Designing a minibinder against a DUF1259 domain-containing protein

How can a small protein satisfy greasy side chains, polar side chains and exposed backbone all at once? This site on a DUF1259 domain-containing protein from Bacillota presents all three, across a helix and its neighbouring strands. Every structure and binding effect below comes from computation, and none was measured.

Target sequence: MKEVNFLAKEKCLCEELANILKGEAEQKKNLCKVTRERKNLKPTILGHPTSSDLVIALEFSFEPVAKKDKTLNLAELVFLQEEVNPFLEEIKKSEQILVTAIHNHWLFEEPRLIYVHLESVQNPIEFAKEVAHALKKARVK

Starting 66-residue binder: GEEYLEIITFVYRHKKTGRLVILEFENESEEGRRAGLPPIISPDNLAWLRRSNTREFEKRGYEKIN

Residues belong to the binder unless marked as the target's. The binder's second strand lies along target T100 to N104, a loop meets the target helix, and its second helix reaches target K92 and V99. Each mutant is compared with the reference, the best design so far, beginning with this one.

What does the swap L49I do to binding? Result: predicted binding is about unchanged. Leucine and isoleucine both rest against target V99 from the second helix, so moving the branch seems to matter little here. F25 also picks up target V99, but the reference stays.

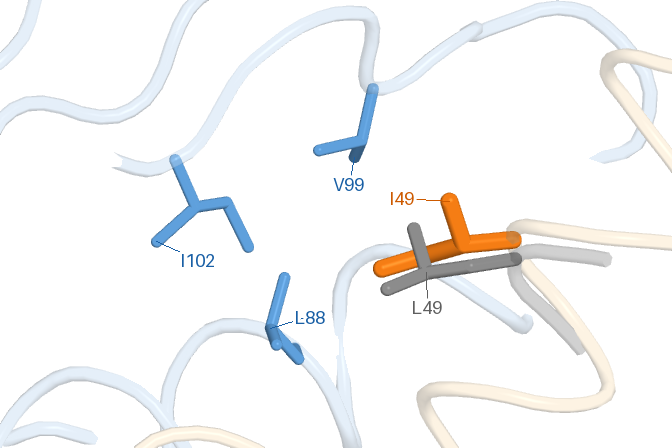
L49I, with the old side chain gray, the new one orange, and target L88, V99 and I102 blue. Dashes in these pictures mark polar contacts in a single prediction; a bond that most other predictions lack is treated as absent in the text.

Would F25E+N45Q bind better or worse than the reference? Result: far worse in the prediction. Strand residue F25 lay against target T100, A101 and I102, while helix residue N45 hydrogen-bonded to target N85, E89 and K92. The mutant cannot be placed reliably on the target. Burying a charge or lengthening a well-fitted amide could each be responsible.

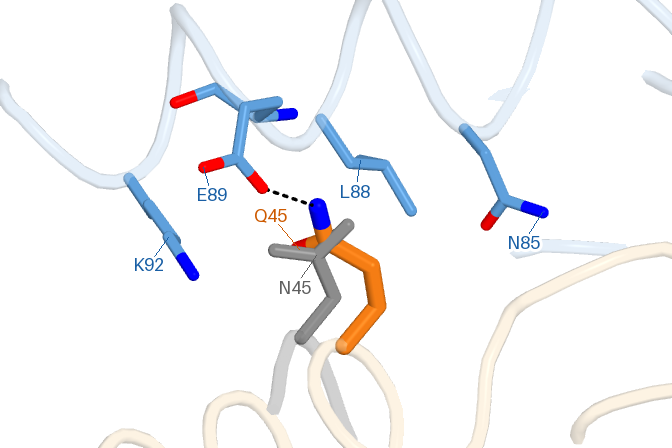
N45Q beside target N85, L88, E89 and K92.

Is P38K predicted to be the better binder? Result: no, comparable. Either loop residue only grazes target Q81, so lysine probably has little to engage. W48 loses contact with target I91 at no evident cost.

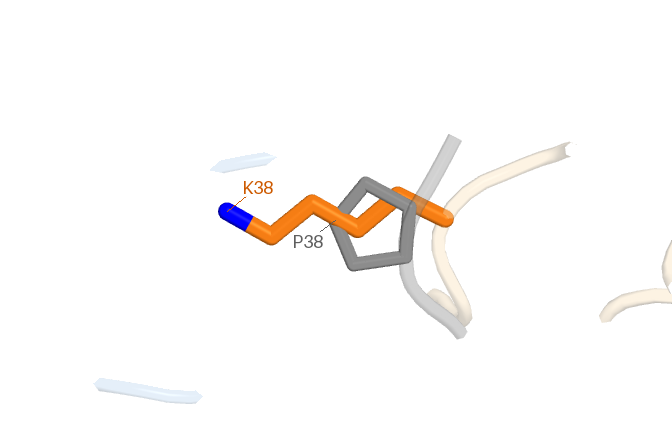
P38K, with no target residue near enough to draw.

Is L37M+D44N tolerated without loss of affinity? Result: yes, with computed affinity about the same. In the loop, M37 brushes target Q81, where leucine had no lasting contact. Helix position 44 skims target K92 whether charged or neutral. Both positions appear peripheral, and neither swap is kept.

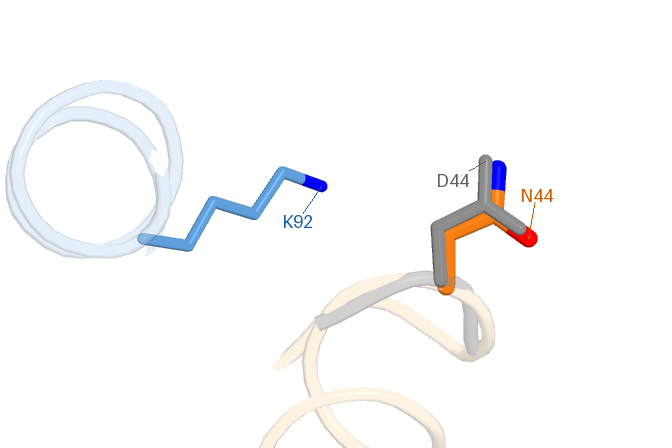
D44N beside target K92.

How does binding respond to N45Y? Result: predicted binding is severely impaired. Asparagine bonded to the target helix and leaned on target L88, whereas tyrosine yields no dependable bound arrangement. The ring is probably too large for a spot suited to a compact hydrogen-bond donor and acceptor.

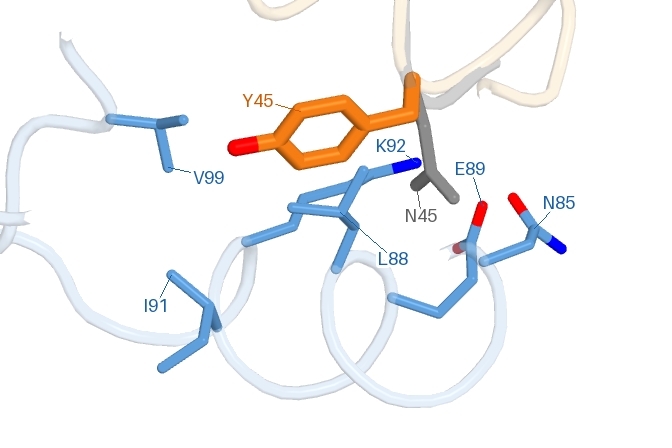
N45Y among target N85, L88, E89, I91, K92 and V99.

If you ordered L5I, should you expect stronger or weaker binding? Result: neither, it is predicted to be about the same. This first-strand position loses its packing against target R112, while E31 gains such a contact, perhaps compensating. The reference keeps leucine.

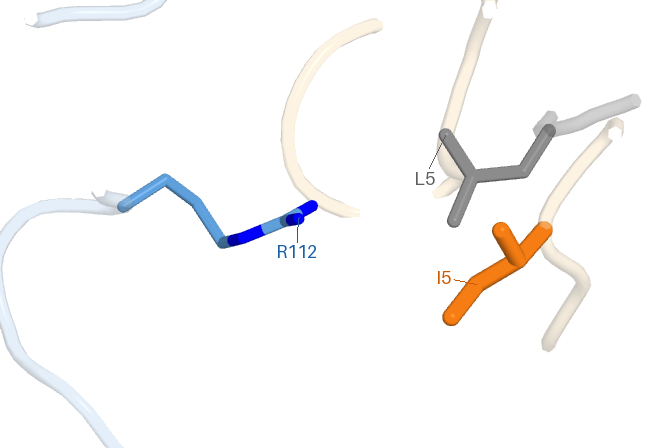
L5I beside target R112.

Is E26A+N45F expected to beat the reference? Result: no, it is predicted worse. Alanine removes the strand carboxylate that paired with target R112, and phenylalanine removes the amide that bonded to the target helix. No trustworthy complex emerges. The trouble with tyrosine makes the ring at 45 a suspect, but the two swaps are not separated.

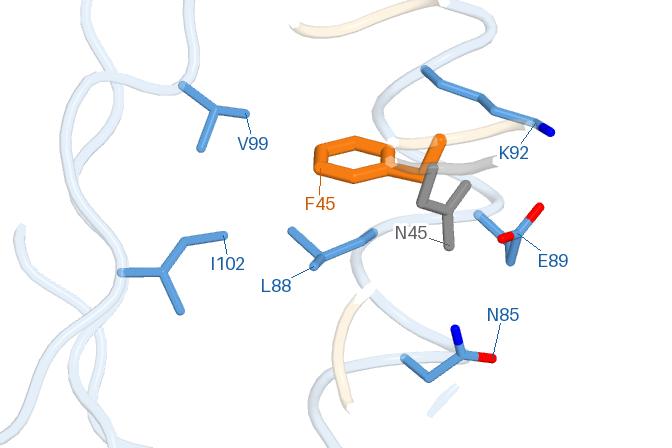
N45F among target N85, L88, E89, K92, V99 and I102.

Can the binder take E26M without losing affinity? Result: yes, and predicted affinity even improves. Glutamate made a salt bridge with target R112 and a hydrogen bond to the backbone of target N104. Methionine instead nestles against target H103, N104 and R112, keeping the backbone bond to target I102. A flexible nonpolar chain may cover this surface without the cost of stripping water from a charge. This mutant becomes the reference.

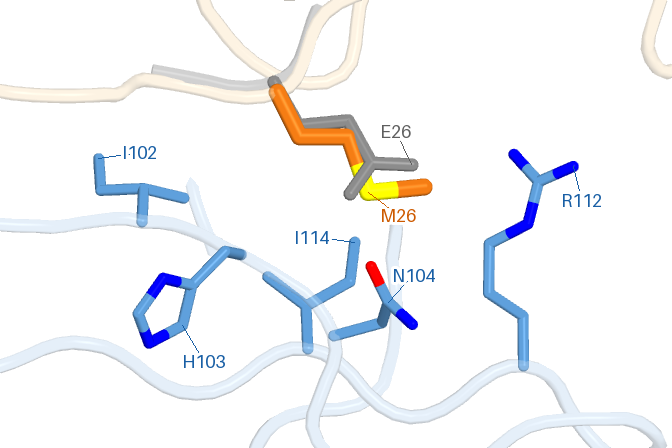
E26M beside target I102, H103, N104, R112 and I114.

What is the effect of E24W+E56Q? Result: modelled binding is impaired. E24 paired its backbone with target I102, but tryptophan loses that bond and only skims the target strand. Helix position 56 still touches target L98. Elsewhere, M26 gains target I114 and W48 loses target I91. Disturbed strand pairing is a plausible cause, though neither swap is tested alone.

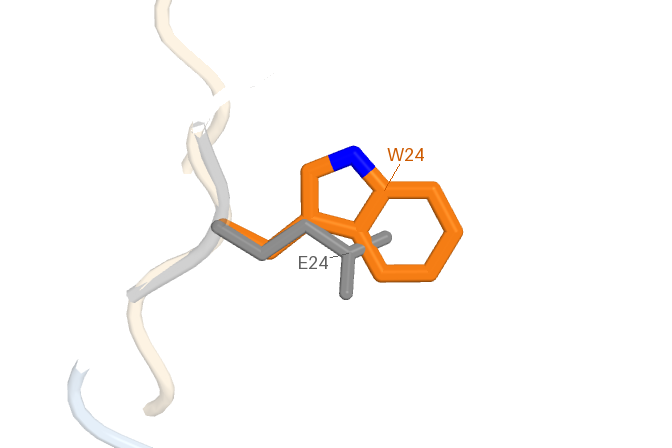
E24W, with no target residue within drawing range.

Does L49V bind better or worse than the reference? Result: worse, as predicted binding drops. The shorter valine hardly reaches target V99, which leucine packed against, although M26 gains target I114. Since isoleucine was tolerated, lost reach is a likelier explanation than branching.

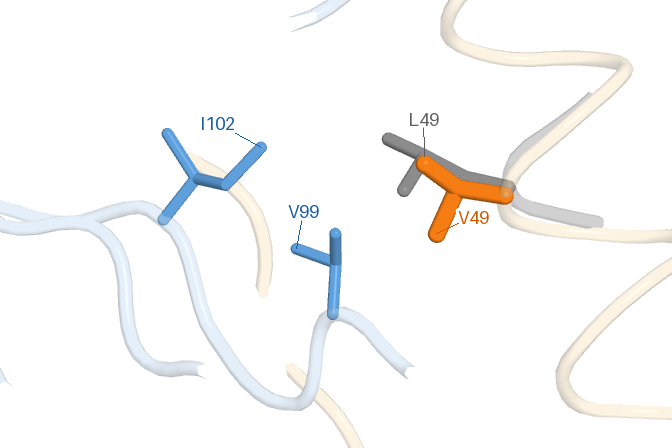
L49V beside target V99 and I102.

Does W48M come out as the better binder? Result: no, it is predicted worse. From the second helix, tryptophan spanned target I91, K92 and V99, and methionine retains only target K92. E28 also loses its links to target Q81 and R112. This patch seems to need a broad ring to cover it.

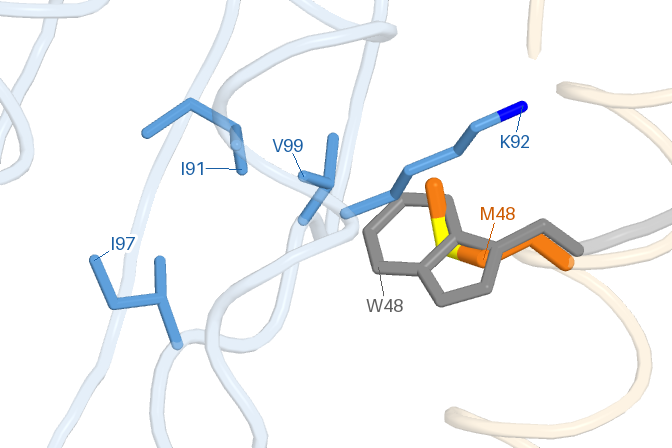
W48M beside target I91, K92, I97 and V99.

Does affinity survive N53H intact? Result: no, computed affinity falls. Histidine preserves this helix position's hydrogen bond to the backbone of target V99, and M26 gains target I114. However, E24 loses its backbone bond to target I102, F25 loses target T100, and W48 loses target I91. The larger side chain may keep its own bond by nudging the rest of the interface.

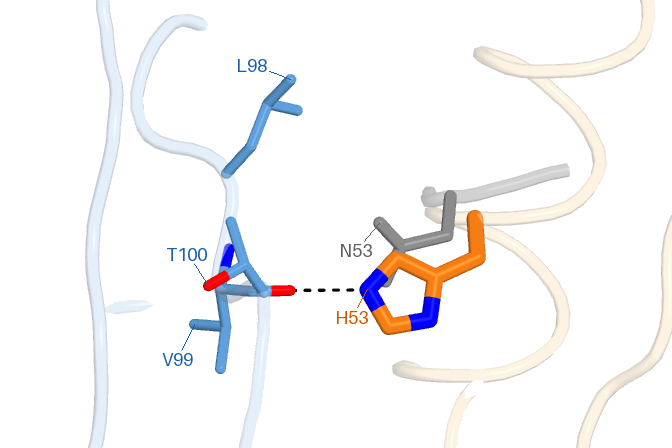
N53H beside target L98, V99 and T100.

How would you characterise L5M+E24D? Result: predicted binding is essentially unchanged. M5 still lies against target R112, and D24 keeps the backbone bond to target I102 while adding a hydrogen bond and packing with target H103. E28 loses its salt bridge to target R112, possibly offsetting that gain. Neither swap is carried forward.

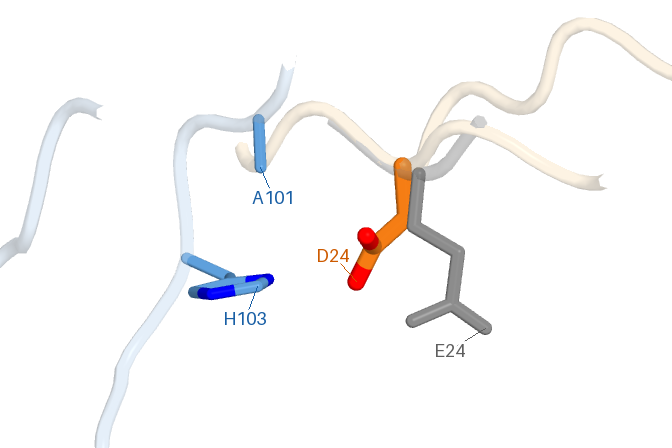
E24D beside target A101 and H103.

Would S29T+L49I be a better or worse mutant to order? Result: better, as predicted binding improves. Loop position 29 has no persistent target contact before or after, and position 49 still meets target V99. The changes lie elsewhere: E3 forms a salt bridge with target R112, M26 reaches target I114, and I40 gains a backbone bond to target N85. L5 and E28 let go of target R112, and E28 of target Q81.

L49I alone was neutral in the starting design, so the gain could reflect S29T, the pairing, or the presence of M26. Both swaps join E26M in the reference.

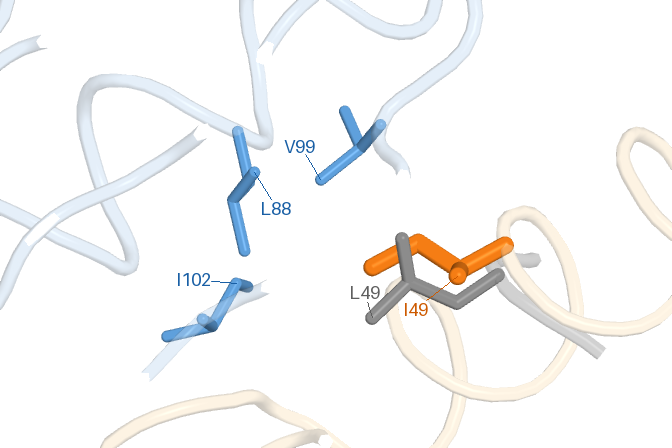
L49I beside target L88, V99 and I102.

Is F25M+E56Q predicted to improve on this reference? Result: no, it is predicted far worse. Phenylalanine covered target V99 through I102, whereas methionine holds only target I102. L23 gains target T100, but M26 loses target N104 and I40 its backbone bond to target N85. Q56 stays on target L98, which points toward the missing ring as the cause, although E56Q cannot be cleared.

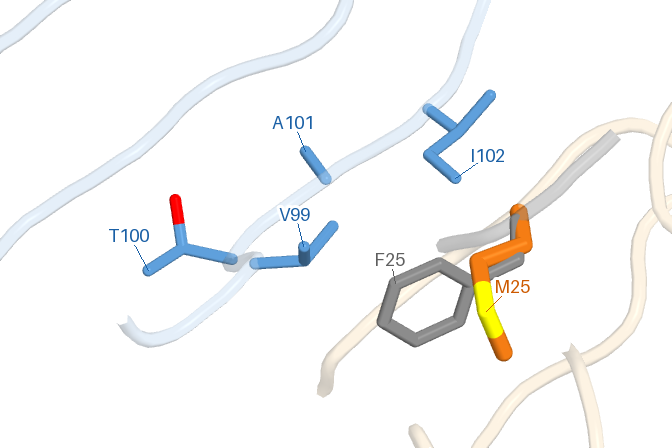
F25M beside target V99, T100, A101 and I102.

Is E28T+S42G tolerated without a cost in affinity? Result: yes, and modelled affinity even rises. Strand position 28 makes no sustained target contact in either design. In the loop, glycine gives up serine's side-chain hydrogen bond to target N85 but keeps the backbone one, and I49 now also reaches target L88. Glycine might let the loop settle differently, but the contacts do not show which swap helps. Both are kept.

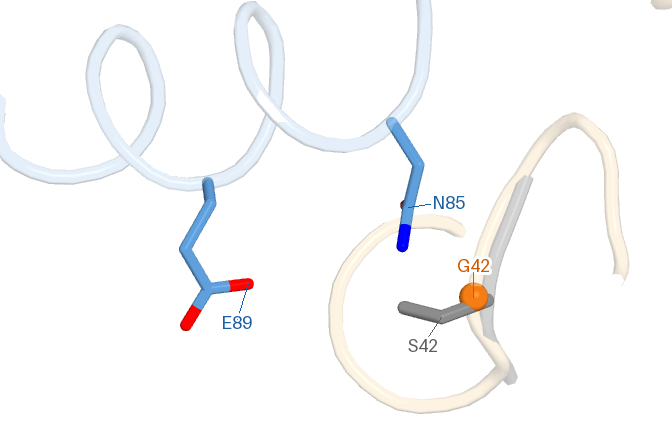
S42G beside target N85 and E89.

The best design overall carries E26M+E28T+S29T+S42G+L49I and is predicted to bind far better than the start, with a confidently modelled interface.

Final sequence: GEEYLEIITFVYRHKKTGRLVILEFMNTTEEGRRAGLPPIIGPDNLAWIRRSNTREFEKRGYEKIN

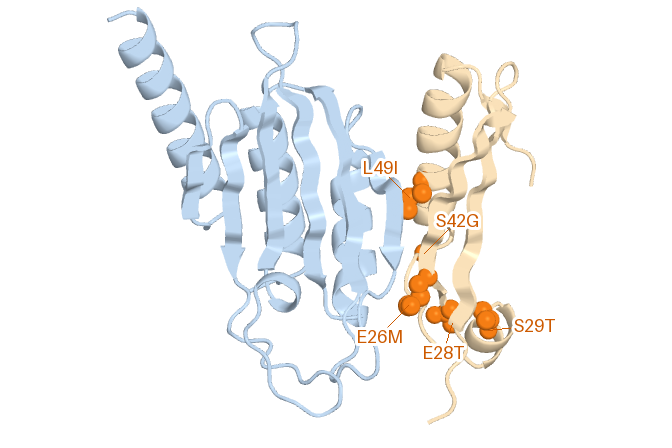
The whole final complex, with the target pale blue, the binder pale orange, and side chains that differ from the start as orange spheres.

So what does this target want? Along the target strand, the predictions favor backbone pairing with target I102 from binder positions 24 and 26. They favor a broad aromatic at 25 covering target V99 to I102, and methionine over glutamate at 26, beside target N104 and I114. Position 24 appears to accept either acidic residue. In the loop, nonpolar I40 and I41 lie against the target helix, while the backbones of I40 and G42 bond to target N85.

On the binder's second helix, the predictions favor compact asparagines at 45 and 53, serving the polar face of the target helix and the backbone of target V99. Between them belong tryptophan at 48 and a nonpolar side chain the size of leucine or isoleucine at 49.

The predictions argue against rings at 45, histidine at 53, and smaller side chains at 48 or 49. On the weaker evidence of paired swaps, they also discourage replacing F25 or putting tryptophan at 24. Peripheral positions 5, 37, 38 and 44 tolerate the swaps tried, and target R112 seems able to accept different partners.